Student: A tryptophan flanked by isoleucine and proline marks a greasy loop on our target, the bacterial outer membrane lipoprotein Blc.

The target sequence is MPRVLAPLLLLAGCASQTQPPMATVPEVDLKRFMGDWYVIANIPTFIEKGAHNAVESYELNPDGTVKTTFTFRKDGFDGQAKTYYPTGFVKPGTGNAVWGMQFIWPIKADYRIVYLTPDYSQTVIGRNARDHVWIMARAPSIPDGDYAVILAHLKQLGYDVAALRKVPQRWTGQQP

The starting 77-residue minibinder is GMSPEDKKYYELNKELNKQLQVYYFYLMGKRKEGKLTQEDKEYARKKLRPIFKKIRKKYGVDPDDDDLNFFFWLLKQ

The predicted pose of the binder on its target:
Amino acid sequence: MPRVLAPLLLLAGCASQTQPPMATVPEVDLKRFMGDWYVIANIPTFIEKGAHNAVESYELNPDGTVKTTFTFRKDGFDGQAKTYYPTGFVKPGTGNAVWGMQFIWPIKADYRIVYLTPDYSQTVIGRNARDHVWIMARAPSIPDGDYAVILAHLKQLGYDVAALRKVPQRWTGQQP
Amino acid sequence: GMSPEDKKYYELNKELNKQLQVYYFYLMGKRKEGKLTQEDKEYARKKLRPIFKKIRKKYGVDPDDDDLNFFFWLLKQ
């Protein structure tokens, strides 16, 4: 019946439900994906605001979960070190591209591999909510052209790319 | 091998997470009953903040609300 009710219902629902499920890469070789990933840029969560030298490291457990170590320096290269140890739970039937990331038992946060170069040198982790994203690489920097390609991809996925911030990466003589 | 600083943060996070789990189950119990309110969340925050400050001081870590804010963000998951 009245159009007024239908528009009001649409307005009430638009804030949380306008985005389709985020497309992921079709398949990830988990063993190749393991190891260290430098965070090049992100839309950061509360714990990683002001992160410097952020690195996310993965190791595959025998039970198929992913031991994760996330480290950074807060607000400067000589800032206070922070380390987190979430566990990744790989969702069956997703080509290994959708994980639940558990920082605090029993909560699992959405984690989606939405970009991965064929040589496994660059990846992007997104979320259905389009609230946070991580551009990561095997090296502490990537070419500007590669970054621009990734930004175009993120725009197509529905991210506000103006919210992205580069994560400073500087390593004197050593790997993470 | 974890560095001494990494080991410190590992133990700190374990202690903080134990306290968070208490309030996670309290809040989720209220949600299961359809009774979870913003006041319940503020109660949990008010109880957790001084506990976190004390635990952080024990480990020589400056107080901030980042982990607490991250917890309440995680509850939406």

Tutor: That is the target's W105. Every structure and binding outcome we discuss is computed, not measured.

Student: In the binder, what comes of F to M at position 25 and D to E at position 66?

Tutor: F25, in helix 1, lies against target W105 and P106. D66, in helix 3, touches target F46 and forms salt bridges with K49 and K74. The mutant is predicted to destabilize the complex. M25 has no steady contact, while E66 shifts to target I47, K74 and K82. Losing the ring beside the tryptophan may be the cost.

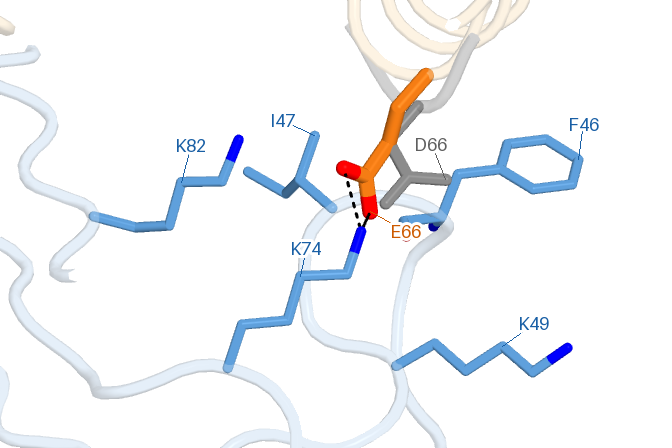
D to E at position 66 near target F46, K74 and K82, with the old side chain gray, the new orange and target residues blue. Here and below, any dashes link polar atoms that lie close in one sampled model; only those that persist from model to model count as bonds in the text.

Student: And D to S at position 67 with F to Y at position 70?

Tutor: D67 hydrogen-bonds to target Y84, and F70 nestles against target T45, I47 and F103. The modelled interface deteriorates sharply, leaving no reliable pose. Serine may fall short of its partner, and tyrosine's hydroxyl may suit that largely nonpolar patch poorly.

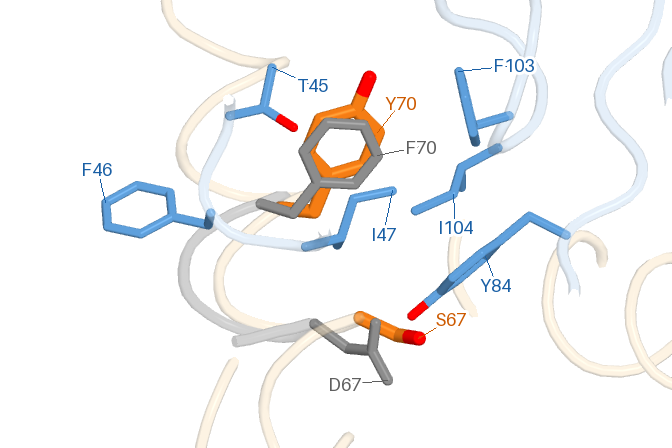
D to S at position 67 and F to Y at position 70, near target I47, Y84 and F103.

Student: What about N to Q at position 69, F to M at 71 and Q to Y at 77?

Tutor: N69 touches target F46, and F71 grazes target I104. The terminal Q77 meets target I107 and A109 and hydrogen-bonds to R127. These mutations are predicted to destabilize the complex greatly. The binder cannot be placed confidently, though losing that hydrogen bond could contribute.

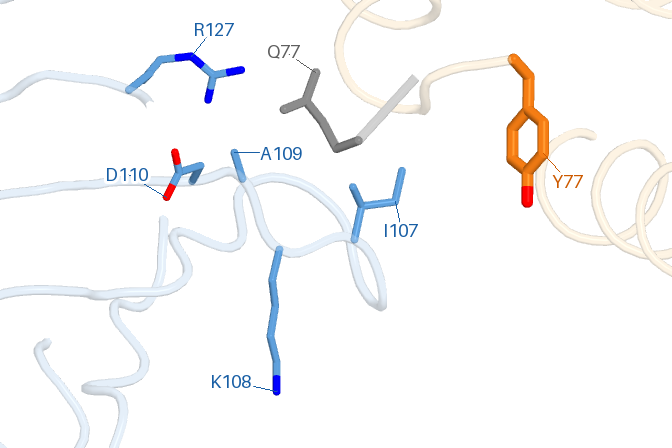
Q to Y at position 77, overlaid on the earlier pose near target I107, A109 and R127.

Student: Suppose we take Y to N at position 10, D to P at 66, L to P at 74 and L to A at 75?

Tutor: Y10 rests on target Y85, D66 has its salt bridges, L74 contacts target I104 and I107, and L75 brushes the latter. The modelled interface deteriorates severely, with no dependable pose. Proline lacks a backbone NH and probably disrupts helix 3.

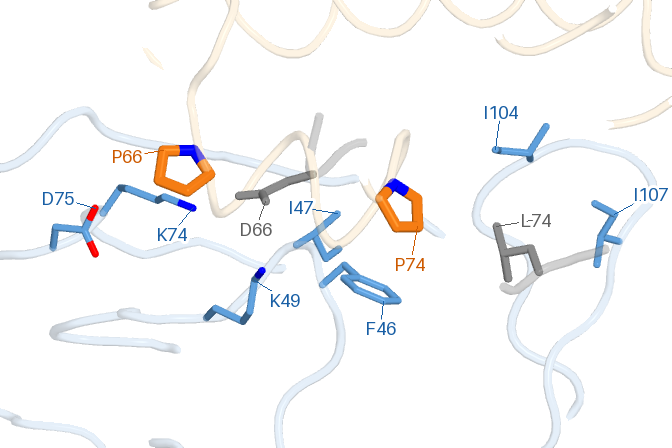
D to P at position 66 and L to P at position 74, overlaid on the earlier pose near target F46, K74 and I104.

Student: How about Y to A at position 24, F to Y at 25 and D to I at 67?

Tutor: Y24 and F25 together cover target W105, P106 and I107, while D67 bonds to target Y84. The modelled interface deteriorates. Positions 24 and 25 lose steady contact, and I67 only skims target I47 and Y84. Binder M28 reaches target I107, apparently too little compensation.

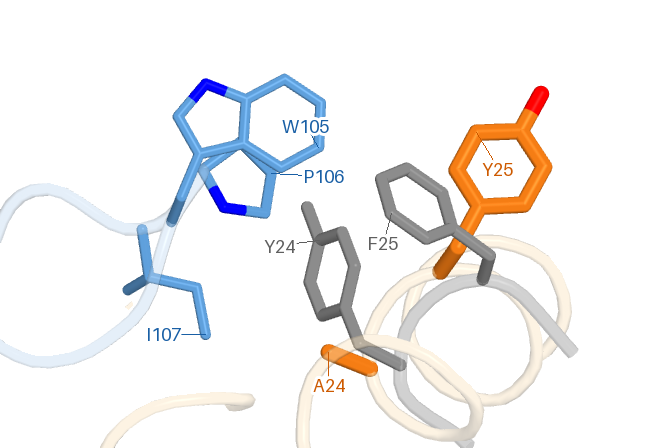
Y to A at position 24 and F to Y at position 25, beside target W105, P106 and I107.

Student: And E to I at position 5, F to Q at 25, D to N at 66 and F to E at 71?

Tutor: E5 and D66 pair with target R73, K49 and K74, while F25 and, lightly, F71 touch the tryptophan loop. This set is predicted to destabilize the complex strongly. No trustworthy pose emerges, perhaps because salt bridges and nonpolar packing go together.

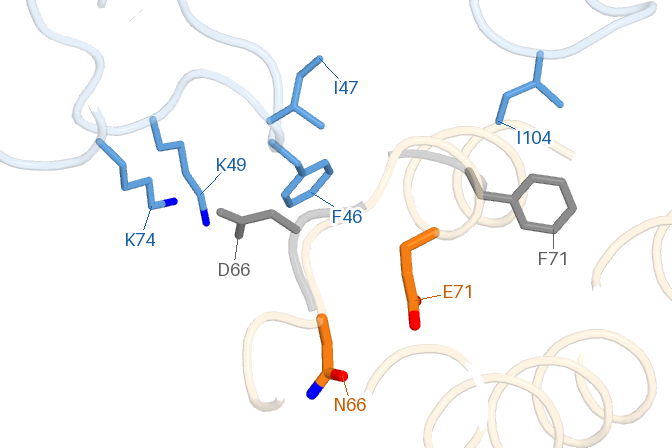
D to N at position 66 and F to E at position 71, overlaid on the earlier pose near target K49, K74 and I104.

Student: What follows from N to L at position 17, Q to I at 21, V to Q at 61 and D to Q at 62?

Tutor: N17 hydrogen-bonds to the backbone of target F103. Q21 grazes target I104 and W105, and loop residues V61 and D62 graze target Q80. The modelled interface deteriorates greatly, and the pose is uncertain. Leucine's side chain cannot make N17's hydrogen bond, one plausible cause.

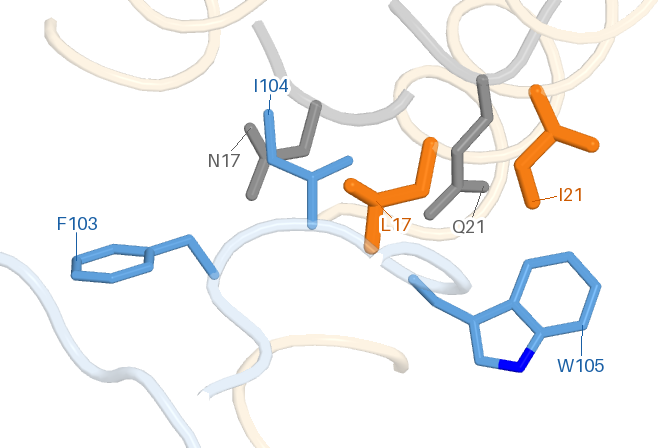
N to L at position 17 and Q to I at position 21, beside target F103, I104 and W105.

Student: What about Y to Q at position 9, L to K at 16 and Q to K at 38?

Tutor: Y9 lies against target A81 and K82, bonding to the A81 backbone. The other two lack steady contacts. The mutant is predicted to stabilize the complex greatly and becomes the baseline. Q9 bonds to the backbones of target A81 and T83, K16 brushes target Y84, and binder D6 gains a backbone hydrogen bond with target Y85, although binder D64 loses its bridge to target K82. Glutamine may fit this strand better, but its effect is not isolated.

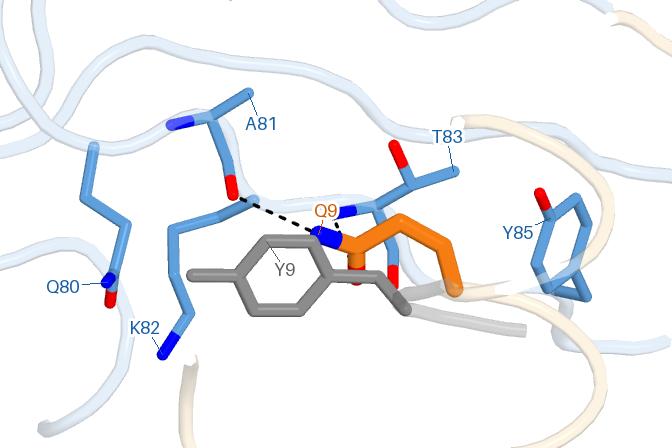
Y to Q at position 9, beside target A81, K82 and T83.

Student: Then Q to A at position 19 and D to S at position 40?

Tutor: Neither residue steadily touches the target. The modelled interface improves, making this the baseline. The replacements make no steady contact either, so contacts offer no explanation, though alanine may firm up helix 1.

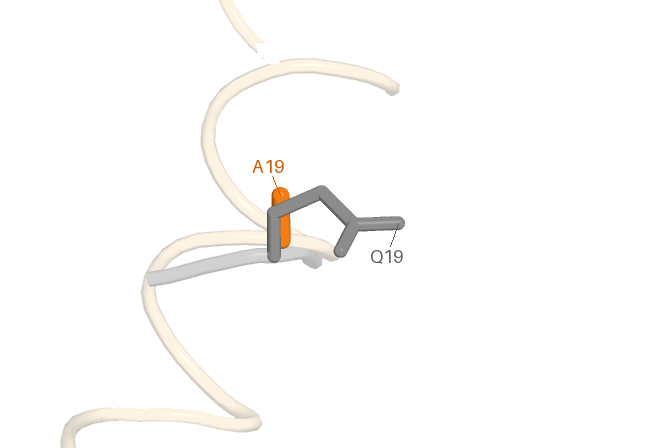
Q to A at position 19, with no target residue close enough to draw.

Student: And Q to L at position 9, D to F at 66 and W to D at 73?

Tutor: Q9 holds the target strand, and D66 pairs with two target lysines. W73 lies against target F46, R127 and H132 and bonds to D131. The modelled interface deteriorates sharply. L9 moves to target Y85 and F66 finds packing around target I47 and F72, but D73 hardly reaches target T45 and F46. The new packing probably cannot replace the large ring and polar bonds.

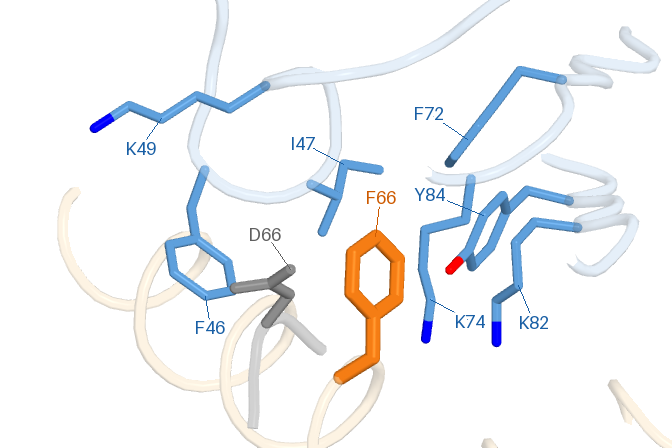
D to F at position 66, near target I47, F72, K74 and K82.

Student: What of Y to M at position 10, V to Y at 61, D to W at 66 and L to V at 74?

Tutor: Y10 meets target Y85, V61 target Q80, D66 the same lysines, and L74 target F103, I104 and I107. The combination is predicted to destabilize the complex severely. With no credible pose, lost charge and altered bulk are only suspects.

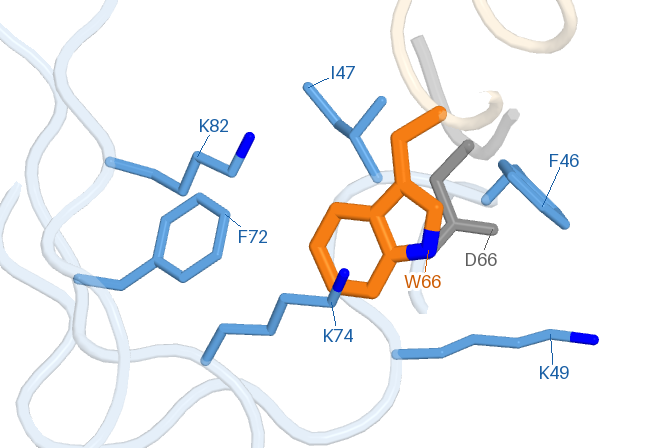
D to W at position 66, near target F46, K49 and K74.

Student: How do M to Q at position 28 and F to L at position 52 fare?

Tutor: Neither residue has a lasting target contact. The modelled interface holds about level, and the baseline stays. Both positions remain out of contact, which may explain the tolerance, while elsewhere binder D66 trades target K49 for K82.

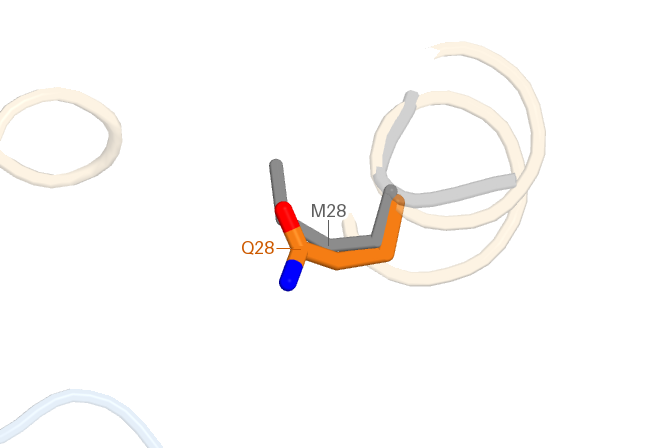
M to Q at position 28, with no target residue within drawing range.

Student: And K to Q at position 7, K to L at 16, A to Q at 19 and Y to R at 59?

Tutor: Only K16 reaches the target, lightly, at Y84. The mutant is predicted to destabilize the complex greatly. No replacement makes steady contact, and binder Q9 and Q21 lose their bonds to the backbones of target A81 and W105. Two mutations undo earlier retained changes, so an indirect effect on helix 1 is plausible.

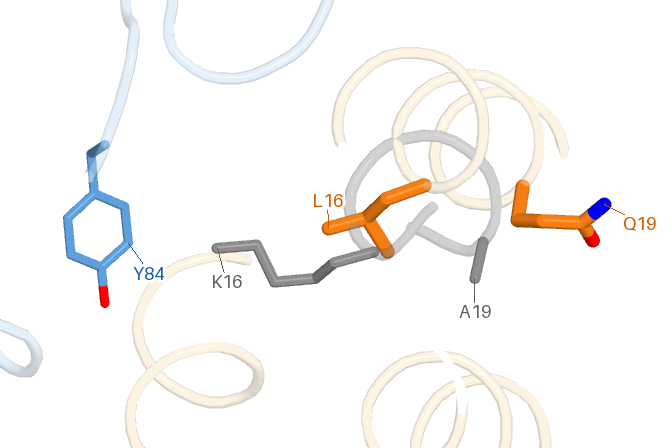
K to L at position 16 and A to Q at position 19, with target Y84.

Student: What about Q to W at position 9 with F to I at position 70?

Tutor: Q9 engages target A81 and T83, and F70 target T45, I47 and F103. The modelled interface deteriorates severely, with no convincing placement. Tryptophan may crowd the strand, and isoleucine may fill the phenyl ring's space poorly.

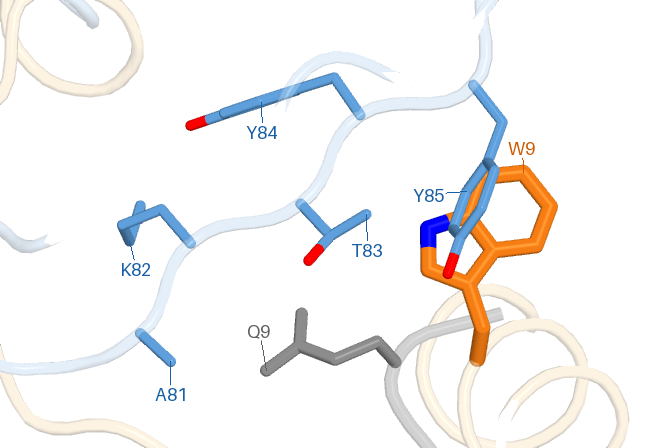
Q to W at position 9, overlaid on the earlier pose near target A81 and T83.

Student: Suppose we take E to Q at position 33, E to D at 39, F to L at 52 and R to E at 56?

Tutor: None steadily contacts the target in the baseline. Together they are predicted to stabilize the complex, and this mutant becomes the baseline. Contacts do not explain it: the replacements stay clear, binder N13 loses a hydrogen bond, D66 and D67 each lose a salt bridge, and K16 nears the like-charged target K82. A more negative position 56 might suit the target's lysines at a distance.

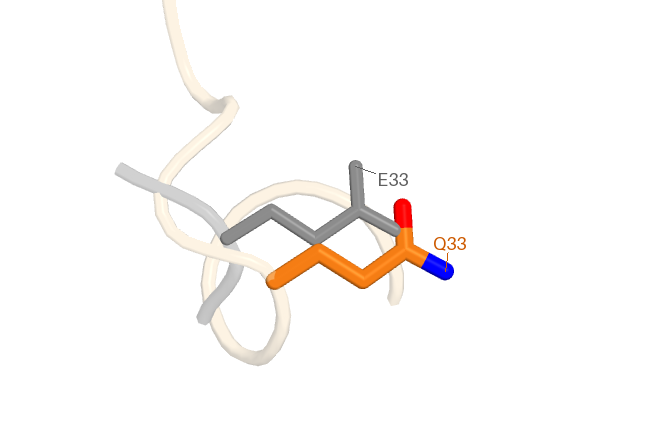
E to Q at position 33, with no target residue near enough to show.

Student: And E to L at position 5, D to Q at 64 and N to W at 69?

Tutor: E5 grazes target A81, D64 now bridges target K74 and K82, and N69 touches target F46. The modelled interface deteriorates. L5 has no steady contact, Q64 merely rests against target K74, and W69 touches target F46 while binder W73 loses it. Lost salt bridges and competing rings could both matter.

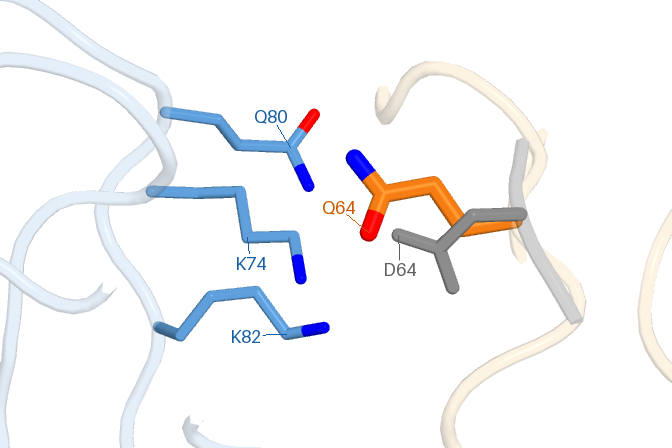
D to Q at position 64, near target K74, Q80 and K82.

Student: What about N to L at position 13 and F to L at position 70?

Tutor: N13 lies against target Y85, and F70 against target T45, I47 and F103. The pair is predicted to destabilize the complex strongly. Both leucines contact target Y84, position 70 loses target T45, and binder Q21 loses its bond to the target W105 backbone. The binder may be settling into a poorer fit.

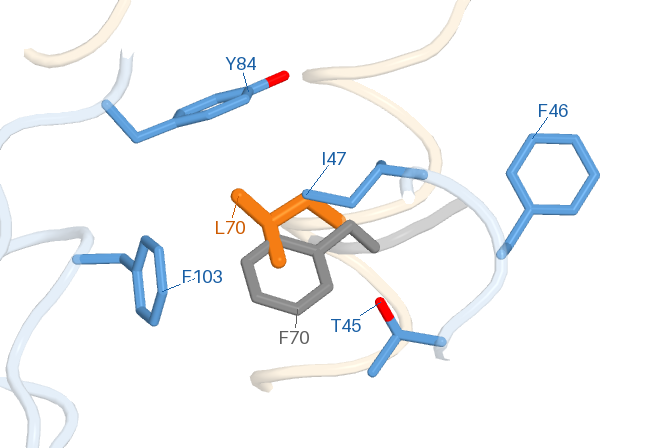
F to L at position 70, near target T45, I47, Y84 and F103.

Student: Which design comes out best overall?

Tutor: The one carrying Q9, K16, A19, Q33, K38, D39, S40, L52 and E56, whose modelled interface improves greatly on the start.

Its sequence is GMSPEDKKQYELNKEKNKALQVYYFYLMGKRKQGKLTKDSKEYARKKLRPILKKIEKKYGVDPDDDDLNFFFWLLKQ

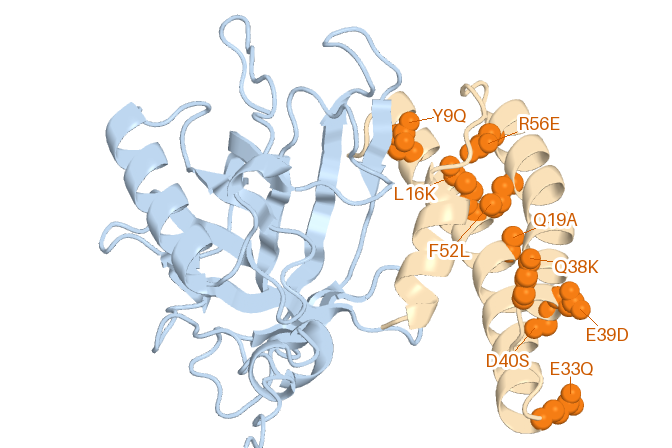
The final complex, with the target pale blue, the binder pale orange and side chains that differ from the start as orange spheres.

Student: So what does this target want from a binder?

Tutor: The predictions favor aromatic and nonpolar side chains over two target patches: binder L20, Y24, F25 and L74 along the tryptophan loop, and binder F70 and W73 around target T45 to I47. They favor amides at binder positions 9, 17 and 21 for bonding to the target backbone, and at 77 for target R127. Binder aspartates 64 and 66 suit the target's lysines, and D67 suits target Y84.

Because mutations come in groups, these individual roles are inferences. Still, the predictions argue against prolines in helix 3, replacing the interface rings at 24, 25, 70 and 73, and trading hydrogen bonds or salt bridges for greasy bulk.